# A Nanobody Against a UPF0033 Domain Protein, Read Mutation by Mutation

## The starting design and how it sits

The target is a UPF0033 domain-containing protein, and the binder is a nanobody. Both are numbered sequentially along the chains shown.

Target sequence: MAEIKFVSGMRADATEDVVFRMCPMHLMRTEDRMKELEKGQILEVITDYEGSLNDIPEWCRKTGNELIGVDDSGEFFKFYIRKTSD

Starting nanobody: QVQLQESGGGLVQAGGSLRLSCAASGSLSTFNSMGWYRQAPGKQRELVAHSHREGVTIYADSVKGRFTISRDNAKNTVYLQMNSLKPEDTAVYYCNARLWRPGGKRENYWGQGTQVTVSS

The predicted pose of the binder on its target:
């Protein structure tokens, strides 16, 4: 069972809005946007796709990016991901 | 009509434990998430924990390692095991349940709250 840290009010360097996108499009857009960032920068990913609760943590694990947490208190999920060197 | 009923609150000494329960009635389907928020006097309501049907749990940093959320989908019930309680955990605890509609619309249901008081 995966645990994710709750965050709110976190500032991000970029936002990728993937509302109404499903597997695998939400991850493809996240990956493409992350390429535009530098190490240490934070990407906010906004999605309505419930599968993202599993997909994004797994993507972070596979790519070596840090999943800081999620704000799931609002209408959409907002994931905060820090780009790491790998 | 969905109704949420909390139970298990009370007065406990610091270091003690409590187990909160929240039973939903009138539910047509399994909620996408069930969880707990809390509000202390003069403070904003804050997330404590969510349990999503996807098998994912989300915790506020302040309770991680001390609180454990669980749910019984057959009973439409969510539980919060609160261990190592501190005075700063004193608050009214509210049960929350959510259903998501296609297109991102979310239905939220709230209980009336149960008081948890932790004395030093």
């Amino acid at each position: 069972m995966a645990e994710i840290k709750f965050v709110s009010g976190m500032r991000a360097d970029a936002t990728e809005d993937v509302v109404f996108r499903m597997c695998p499009m939400h991850l493809m857009r996240t990956e493409d946007r992350m390429k535009e960032l530098e190490k240490g920068q934070i990407l906010e990913v906004i999605t309505d796709y419930e599968g993202s609760l599993n997909d994004i943590p797994e993507w972070c694990r596979k790519t070596g990016n840090e999943l800081i947490g999620v704000d799931d208190s609002g209408e959409f999920f907002k994931f905060y991901i820090r780009k790491t060197s790998d | 009509q969905v109704q949420l009923q909390e139970s298990g609150g009370g007065l406990v000494q610091a270091g003690g434990s409590l187990r909160l329960s929240c039973a939903a009635s009138g539910s047509l389907s399994t909620f996408n998430s069930m969880g707990w928020y809390r509000q202390a006097p003069g403070k904003q309501r804050e997330l404590v924990a969510h349990s999503h049907r996807e098998g994912v749990t989300i915790y506020a940093d302040s309770v991680k390692g001390r609180f454990t959320i669980s749910r019984d989908n057959a009973k439409n019930t969510v539980y919060l095991q609160m261990n190592s309680l501190k005075p700063e955990d004193t608050a009214v605890y509210y049960c929350n349940a959510r259903l998501w509609r296609p297109g991102g619309k979310r239905e939220n249901y709230w209980g009336q709250g149960t008081q948890v008081t932790v004395s030093s």

In the starting model, CDR2 does much of the work. Binder T57 and Y59 pair backbone to backbone with the target strand around A2, I4 and F6, while V56 and I58 cover greasy target side chains nearby. Binder H52, R53 and E54 face the target helix at E50, L53 and N54. CDR3 brings W100 onto target E50 and F77, and R98 and R106 to the loop at D72 to E75. CDR1 adds N32, hydrogen bonded to target E50.

Every structure here is a computed model, and the verdicts rest on predicted interface quality, not on measured binding.

## CDR3 and the outer strand of CDR2

Design 1 carried W100N and R106N, both in CDR3. The predicted effect was strongly negative, so the working design stayed as it was. W100 had packed on target E50 and F77; R106 had packed on target E75 and hydrogen bonded to the backbone of D72, G74 and E75. With both replaced, the model no longer settled on a trustworthy placement. Asparagine is smaller than either residue and uncharged, so it probably could not replace the aromatic surface or the long charged arm. The pair does not show which loss mattered more.

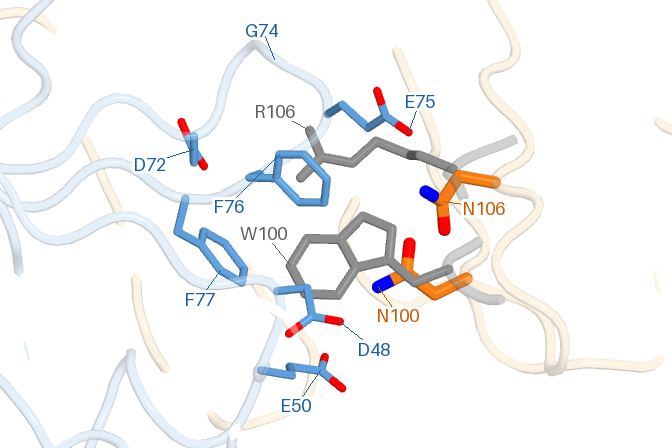
Close-up of W100N and R106N laid onto the earlier pose, old side chains gray, new ones orange, and target residues including E50, D72, E75 and F77 blue. Each close-up shows one of several predicted models, with close polar atoms joined by dashes; the description keeps to bonds found in a majority of the models.

Design 2 combined Y59W in CDR2 with N108R in CDR3. Here the predicted effect was positive, and both mutations were carried forward. Y59 had packed on target E3 and paired through its backbone with I4 and F6; W59 kept all of that and added a hydrogen bond to E3. N108 had touched nothing steadily, whereas R108 packed on target G74 and hydrogen bonded to the backbone of S73 and G74. Binder K64 also formed a salt bridge with E3, while H50 and H52 stopped packing on D72. A likely reason is that the larger side chains reached more of the target, though the two contributions cannot be separated.

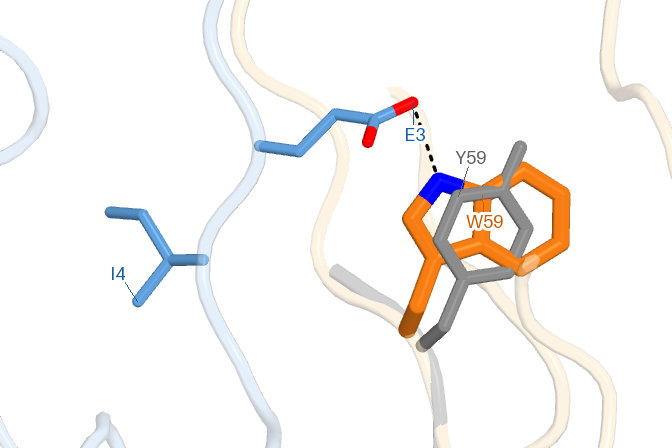
Close-up of Y59W beside target residues E3 and I4.

## The CDR2 turn, CDR1 and the greasy center

Design 3 was the single mutation E54G, at the CDR2 turn. Its predicted effect was neutral, and the working design did not change. E54 had packed on target E50 despite the matching negative charges, and had hydrogen bonded to N54 with both side chain and backbone. G54 only grazed N54. Losing those bonds may have been offset by removing the charge clash.

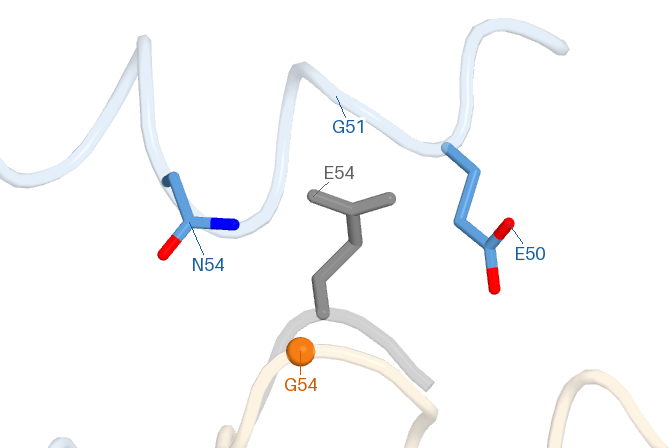
Close-up of E54G near target residues E50, G51 and N54.

Design 4 paired N32S in CDR1 with I58L in the middle of CDR2. The predicted effect was negative, and neither was kept. N32 had hydrogen bonded to target E50, which the shorter S32 hardly reached. L58 still packed on target F6, V70 and D72, as I58 had, and binder R98 newly packed on D72. The weaker grip on E50 may have contributed, but the pairing leaves the share of each mutation open.

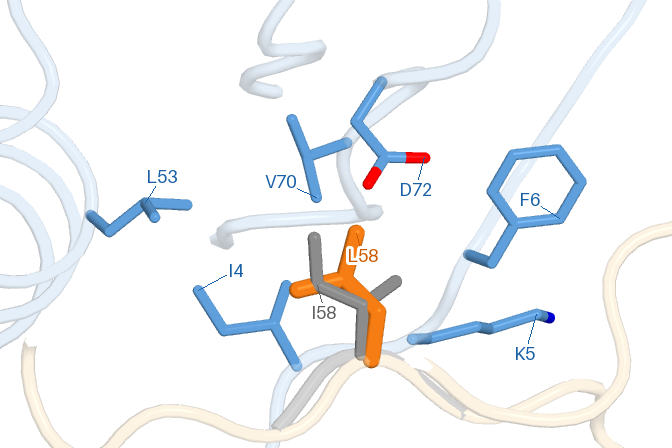
Close-up of I58L among target residues F6, L53, V70 and D72.

## CDR2 from strand to helix

Design 5 tested T57F, on the stretch of CDR2 paired with the target's first strand. The predicted effect was strongly negative, and T57 remained. Its backbone bonds with target A2 and I4 survived the change, and F57 even gained packing on M1. The contacts therefore do not explain the drop.

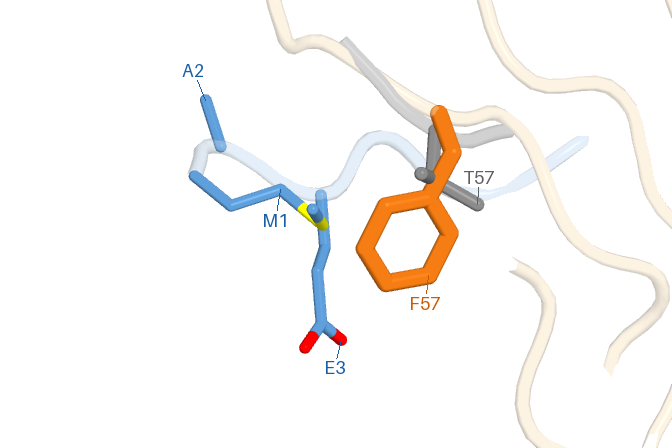
Close-up of T57F with target residues M1, A2 and E3.

Design 6 brought in R53G and G55F, two changes flanking E54. Predicted binding suffered badly, and the working design stood. In it, R53 made only slight contact with target E50, and G55 only slight contact with M1 and A2. The variant had no dependable placement at all. A bulky phenylalanine where glycine had been may not fit this turn, but R53G changed too, so that remains a guess.

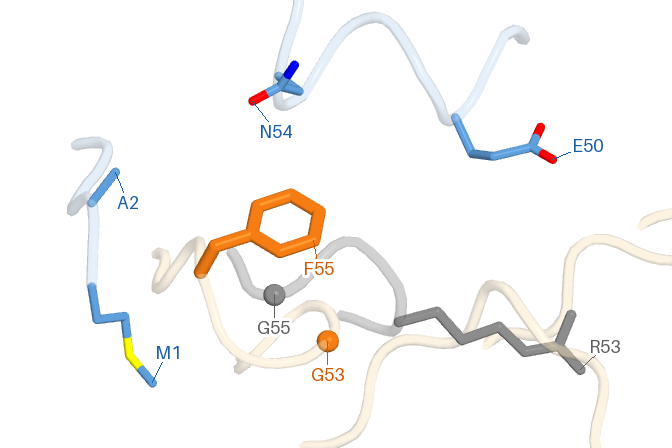
Close-up of R53G and G55F near target residues M1, A2, E50 and N54.

Design 7 changed H52 to leucine (H52L), in the part of CDR2 that faces the helix. The predicted effect was strongly negative, leaving H52 in place. H52 had packed on target L53 and F77 and hydrogen bonded to D72. Leucine is greasy enough for the first two but cannot hydrogen bond through its side chain, which may be why no reliable pose emerged.

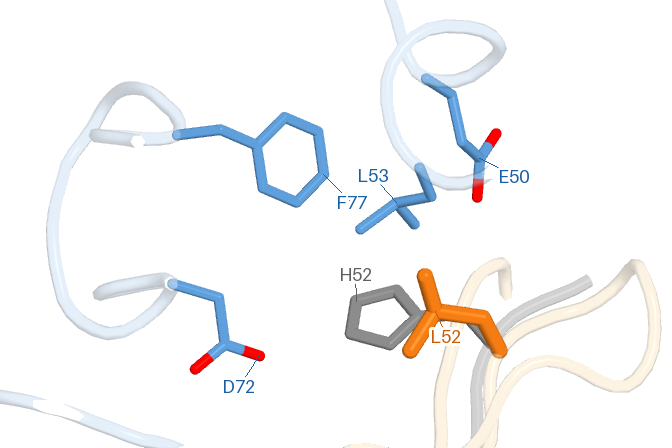
Close-up of H52L laid onto the earlier pose, with target residues E50, L53, D72 and F77.

Design 8 joined R53N to G55L. Again a strongly negative effect was predicted, and neither mutation was adopted. On paper there were gains: N53 and binder H52 each hydrogen bonded to target E50, and L55 paired backbone to backbone with A2. Binder E54, however, lost its packing on E50 and its backbone bond to N54. The contacts do not account for so large a fall, and the two mutations cannot be told apart.

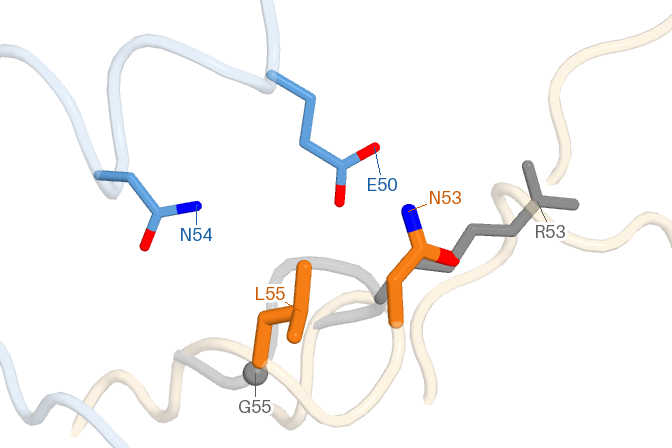
Close-up of R53N and G55L with target residues E50 and N54.

## Around the edges of CDR2, and CDR1 again

Design 9 returned to position 57 with T57Y. The predicted effect was neutral, so the working design kept T57. Y57 packed on target M1 and preserved the backbone pairing with A2 and I4, just as F57 had. Binder H50 also packed on D72, and R98 hydrogen bonded to the backbone of G74. Nothing in the direct contacts of position 57 shows why tyrosine was tolerated and phenylalanine was not.

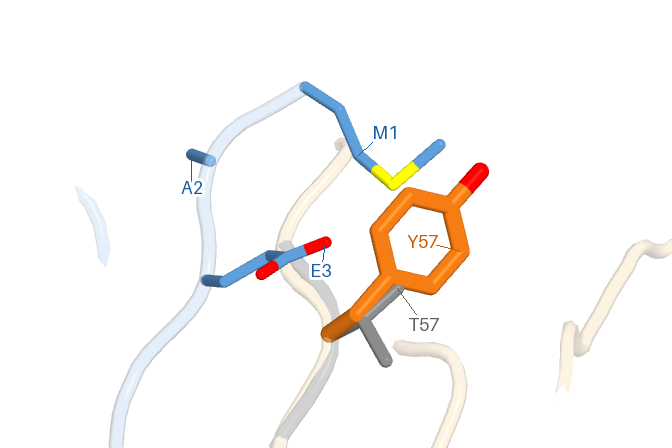
Close-up of T57Y with target residues M1, A2 and E3.

Design 10 was V56L, under the greasy part of CDR2. Its predicted effect was negative, and V56 stayed. V56 had packed on target I4 and L53; L56 touched both and added A2. Binder E54 lost its packing on E50 and its backbone bond to N54, but E54G had already shown those to be dispensable. Leucine is longer than valine, so it may simply fit less neatly.

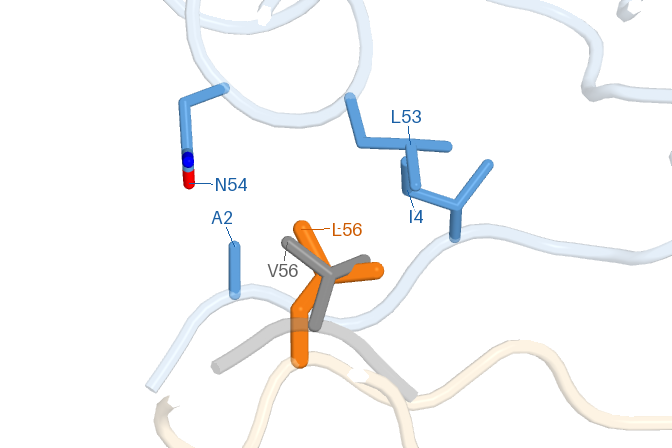
Close-up of V56L among target residues A2, I4, L53 and N54.

Design 11 placed valine at position 52 (H52V). The outcome was a strongly negative predicted effect, and H52 was retained. The contacts with target L53, F77 and D72 disappeared, the nanobody shifted to a different pose, and V52 packed on F20 instead. Like leucine, valine offers no side-chain hydrogen bond, and it is also small.

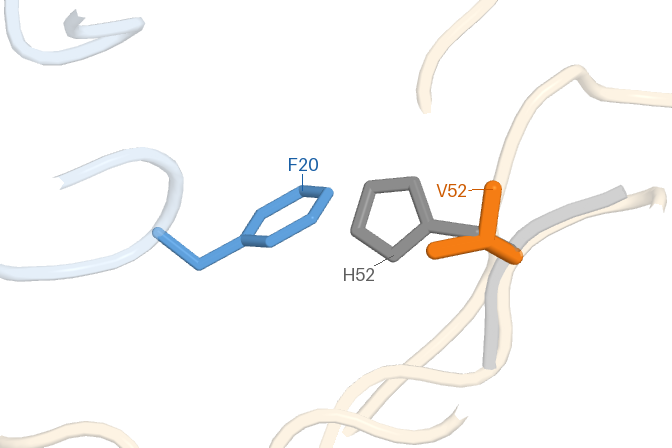
Close-up of H52V in its new pose, with the old binder laid on and target residue F20.

Design 12 introduced N32R in CDR1. The predicted effect was strongly negative, and N32 was kept. The hydrogen bond to target E50 became a salt bridge, which pairs opposite charges and looks sensible. Binder E54 lost its backbone bond to N54, a small change beside the size of the drop. The listed contacts leave this result unexplained.

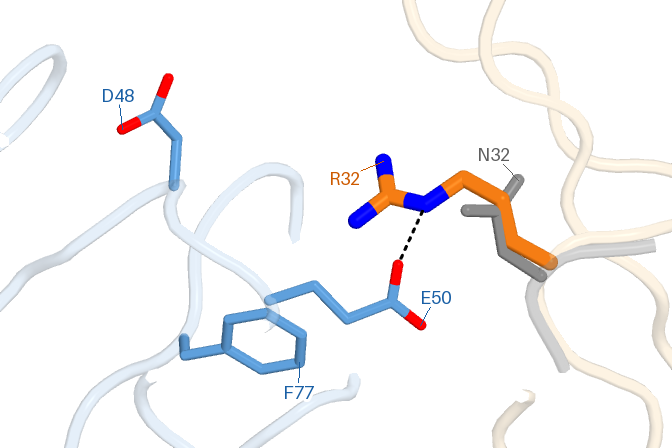
Close-up of N32R near target residues D48, E50 and F77.

## The middle of CDR2

Design 13 put tyrosine at position 52 (H52Y). The predicted effect was positive, and Y52 joined the working design. It kept the packing on target L53 and F77 and the hydrogen bond to D72, and added packing on E50. Binder H50 packed on D72 again, while E54 gave up its backbone bond to N54. Tyrosine probably suits this spot because it offers a broad aromatic face together with a polar group.

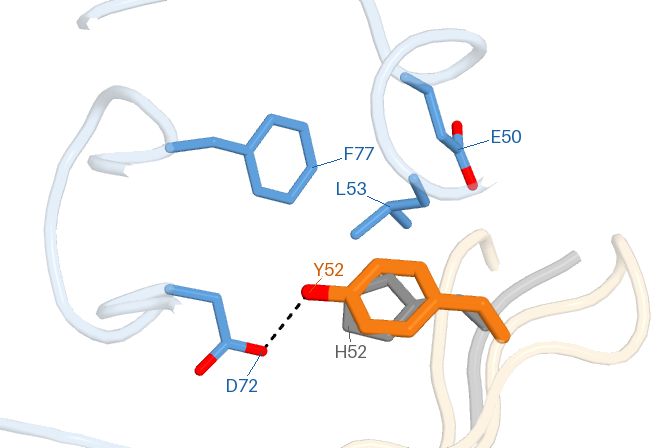
Close-up of H52Y with target residues E50, L53, D72 and F77.

Design 14 tried T57I. No real change was predicted, and T57 stayed. I57 held the same backbone pairing with target A2 and I4 and added nothing. Since the backbone makes these bonds, swapping the side chain need not disturb them.

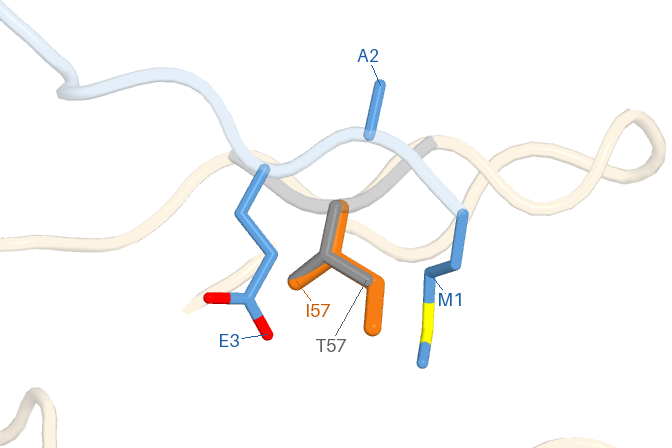
Close-up of T57I with target residues M1, A2 and E3.

## The greasy center and the CDR3 arginines

Design 15 coupled I58L with R106E. The predicted effect was negative, and the working design was unchanged. L58 packed on target I4, V70 and D72, trading away F6. R106 had hydrogen bonded to the backbone of D72 and G74, but E106 only brushed G74 and E75. Binder W59 lost its bond to E3, though R98 gained one to the backbone of G74. A negative side chain near acidic D72 and E75 is a plausible problem, but I58L may share the blame.

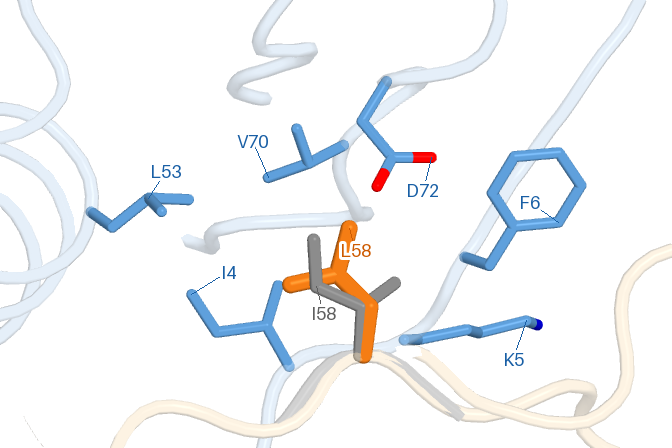
Close-up of I58L among target residues I4, F6, V70 and D72.

Design 16 made V56I and R98K together. The predicted effect was neutral, and neither was carried forward. I56 packed on target I4 and L53, as V56 had, and also on N54. K98 reproduced R98's salt bridge with D72 and its hydrogen bond to that residue's backbone, as its matching positive charge would suggest. Binder E54 stopped packing on E50.

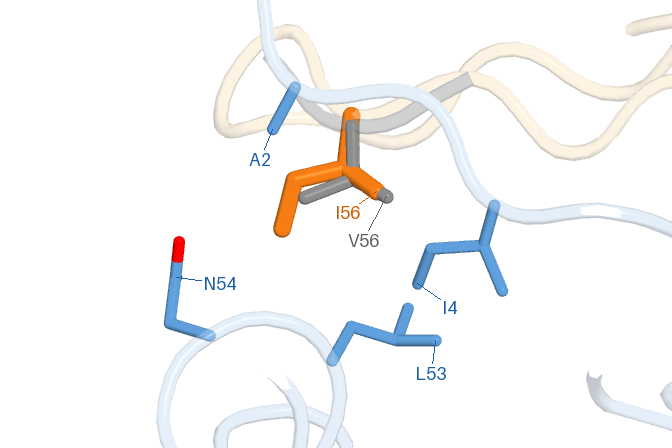
Close-up of V56I with target residues A2, I4, L53 and N54.

Design 17 was R98Q alone. Its predicted effect was positive, and Q98 entered the working design. R98 had held target D72 by a salt bridge and a backbone-directed hydrogen bond; Q98 made no steady contact. Binder R106 newly packed on F77. That one gain hardly explains an improvement after such a loss, so the reason stays open.

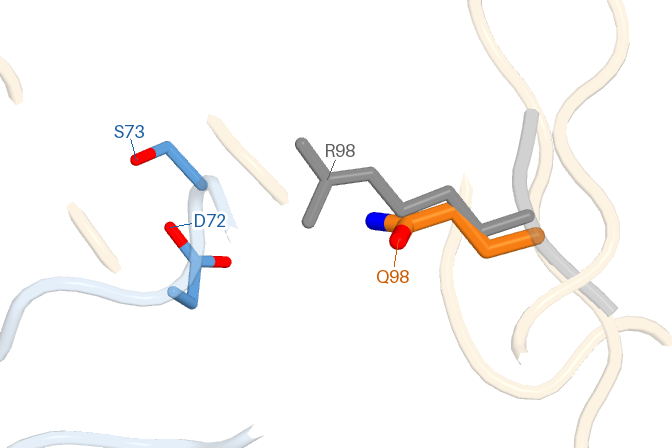
Close-up of R98Q near target residues D72 and S73.

Design 18 combined I58L with P102I in CDR3. A strongly negative effect was predicted, and both were dropped. L58 kept V70 and D72 but lost target F6, and position 102 touched nothing before or after. Binder H50 lost its contacts with D72 and W59 its bond to E3, while Y37 and R108 formed new bonds to D72. The poorer greasy packing may have hurt, but P102I cannot be excluded.

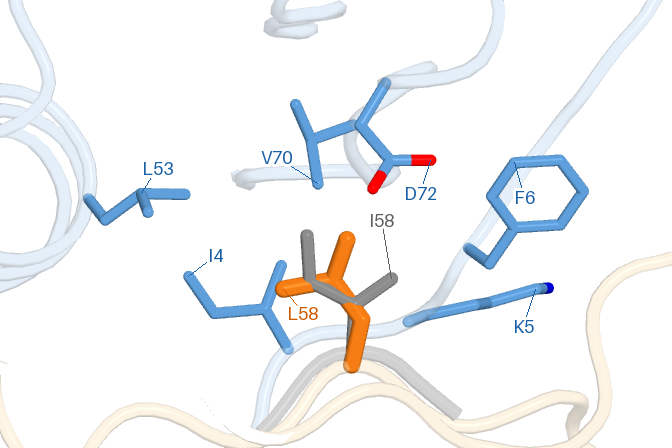
Close-up of I58L among target residues F6, L53, V70 and D72.

## The final design

The best design was therefore the start plus Y59W, N108R, H52Y and R98Q. It was predicted to be far better than the starting nanobody, with moderate confidence in the modelled interface.

Final nanobody: QVQLQESGGGLVQAGGSLRLSCAASGSLSTFNSMGWYRQAPGKQRELVAHSYREGVTIWADSVKGRFTISRDNAKNTVYLQMNSLKPEDTAVYYCNAQLWRPGGKRERYWGQGTQVTVSS

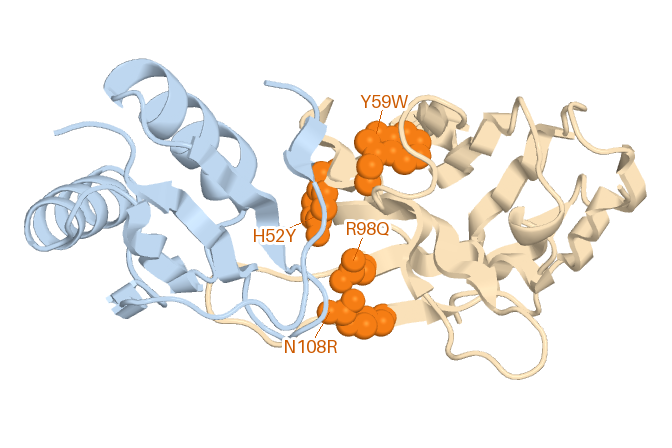
The whole final complex, target pale blue and binder pale orange, with the side chains that differ from the start as orange spheres.

## What this target wants from a binder

The predictions favor a CDR2 that pairs with the target's first strand and packs greasy side chains beside it. Position 52 carries the clearest lesson: it needs an aromatic side chain that can also hydrogen bond, bridging target L53, F77 and D72. Tyrosine improved on histidine, while leucine and valine failed badly. At position 59, tryptophan is favored against E3, though it arrived together with R108, whose long side chain reaches the backbone of S73 and G74.

Valine suits position 56; leucine was worse, and isoleucine was neutral alongside R98K. Isoleucine is the safer choice at 58, although leucine was never tested there alone. Position 57 accepted threonine, tyrosine or isoleucine, but not phenylalanine, for reasons the contacts do not reveal. Position 54 can apparently lose its side chain at no predicted cost.

Asparagine is best left at 32, since arginine was much worse despite its salt bridge. R53 and G55 also look worth keeping, though they were only changed together. In CDR3, the predictions favor keeping W100 and R106: they were lost together once, and a negative charge at 106 appeared in another losing pair. Position 98 does not need its positive charge. The broader caution is that an extra contact, even a salt bridge, did not guarantee a better prediction.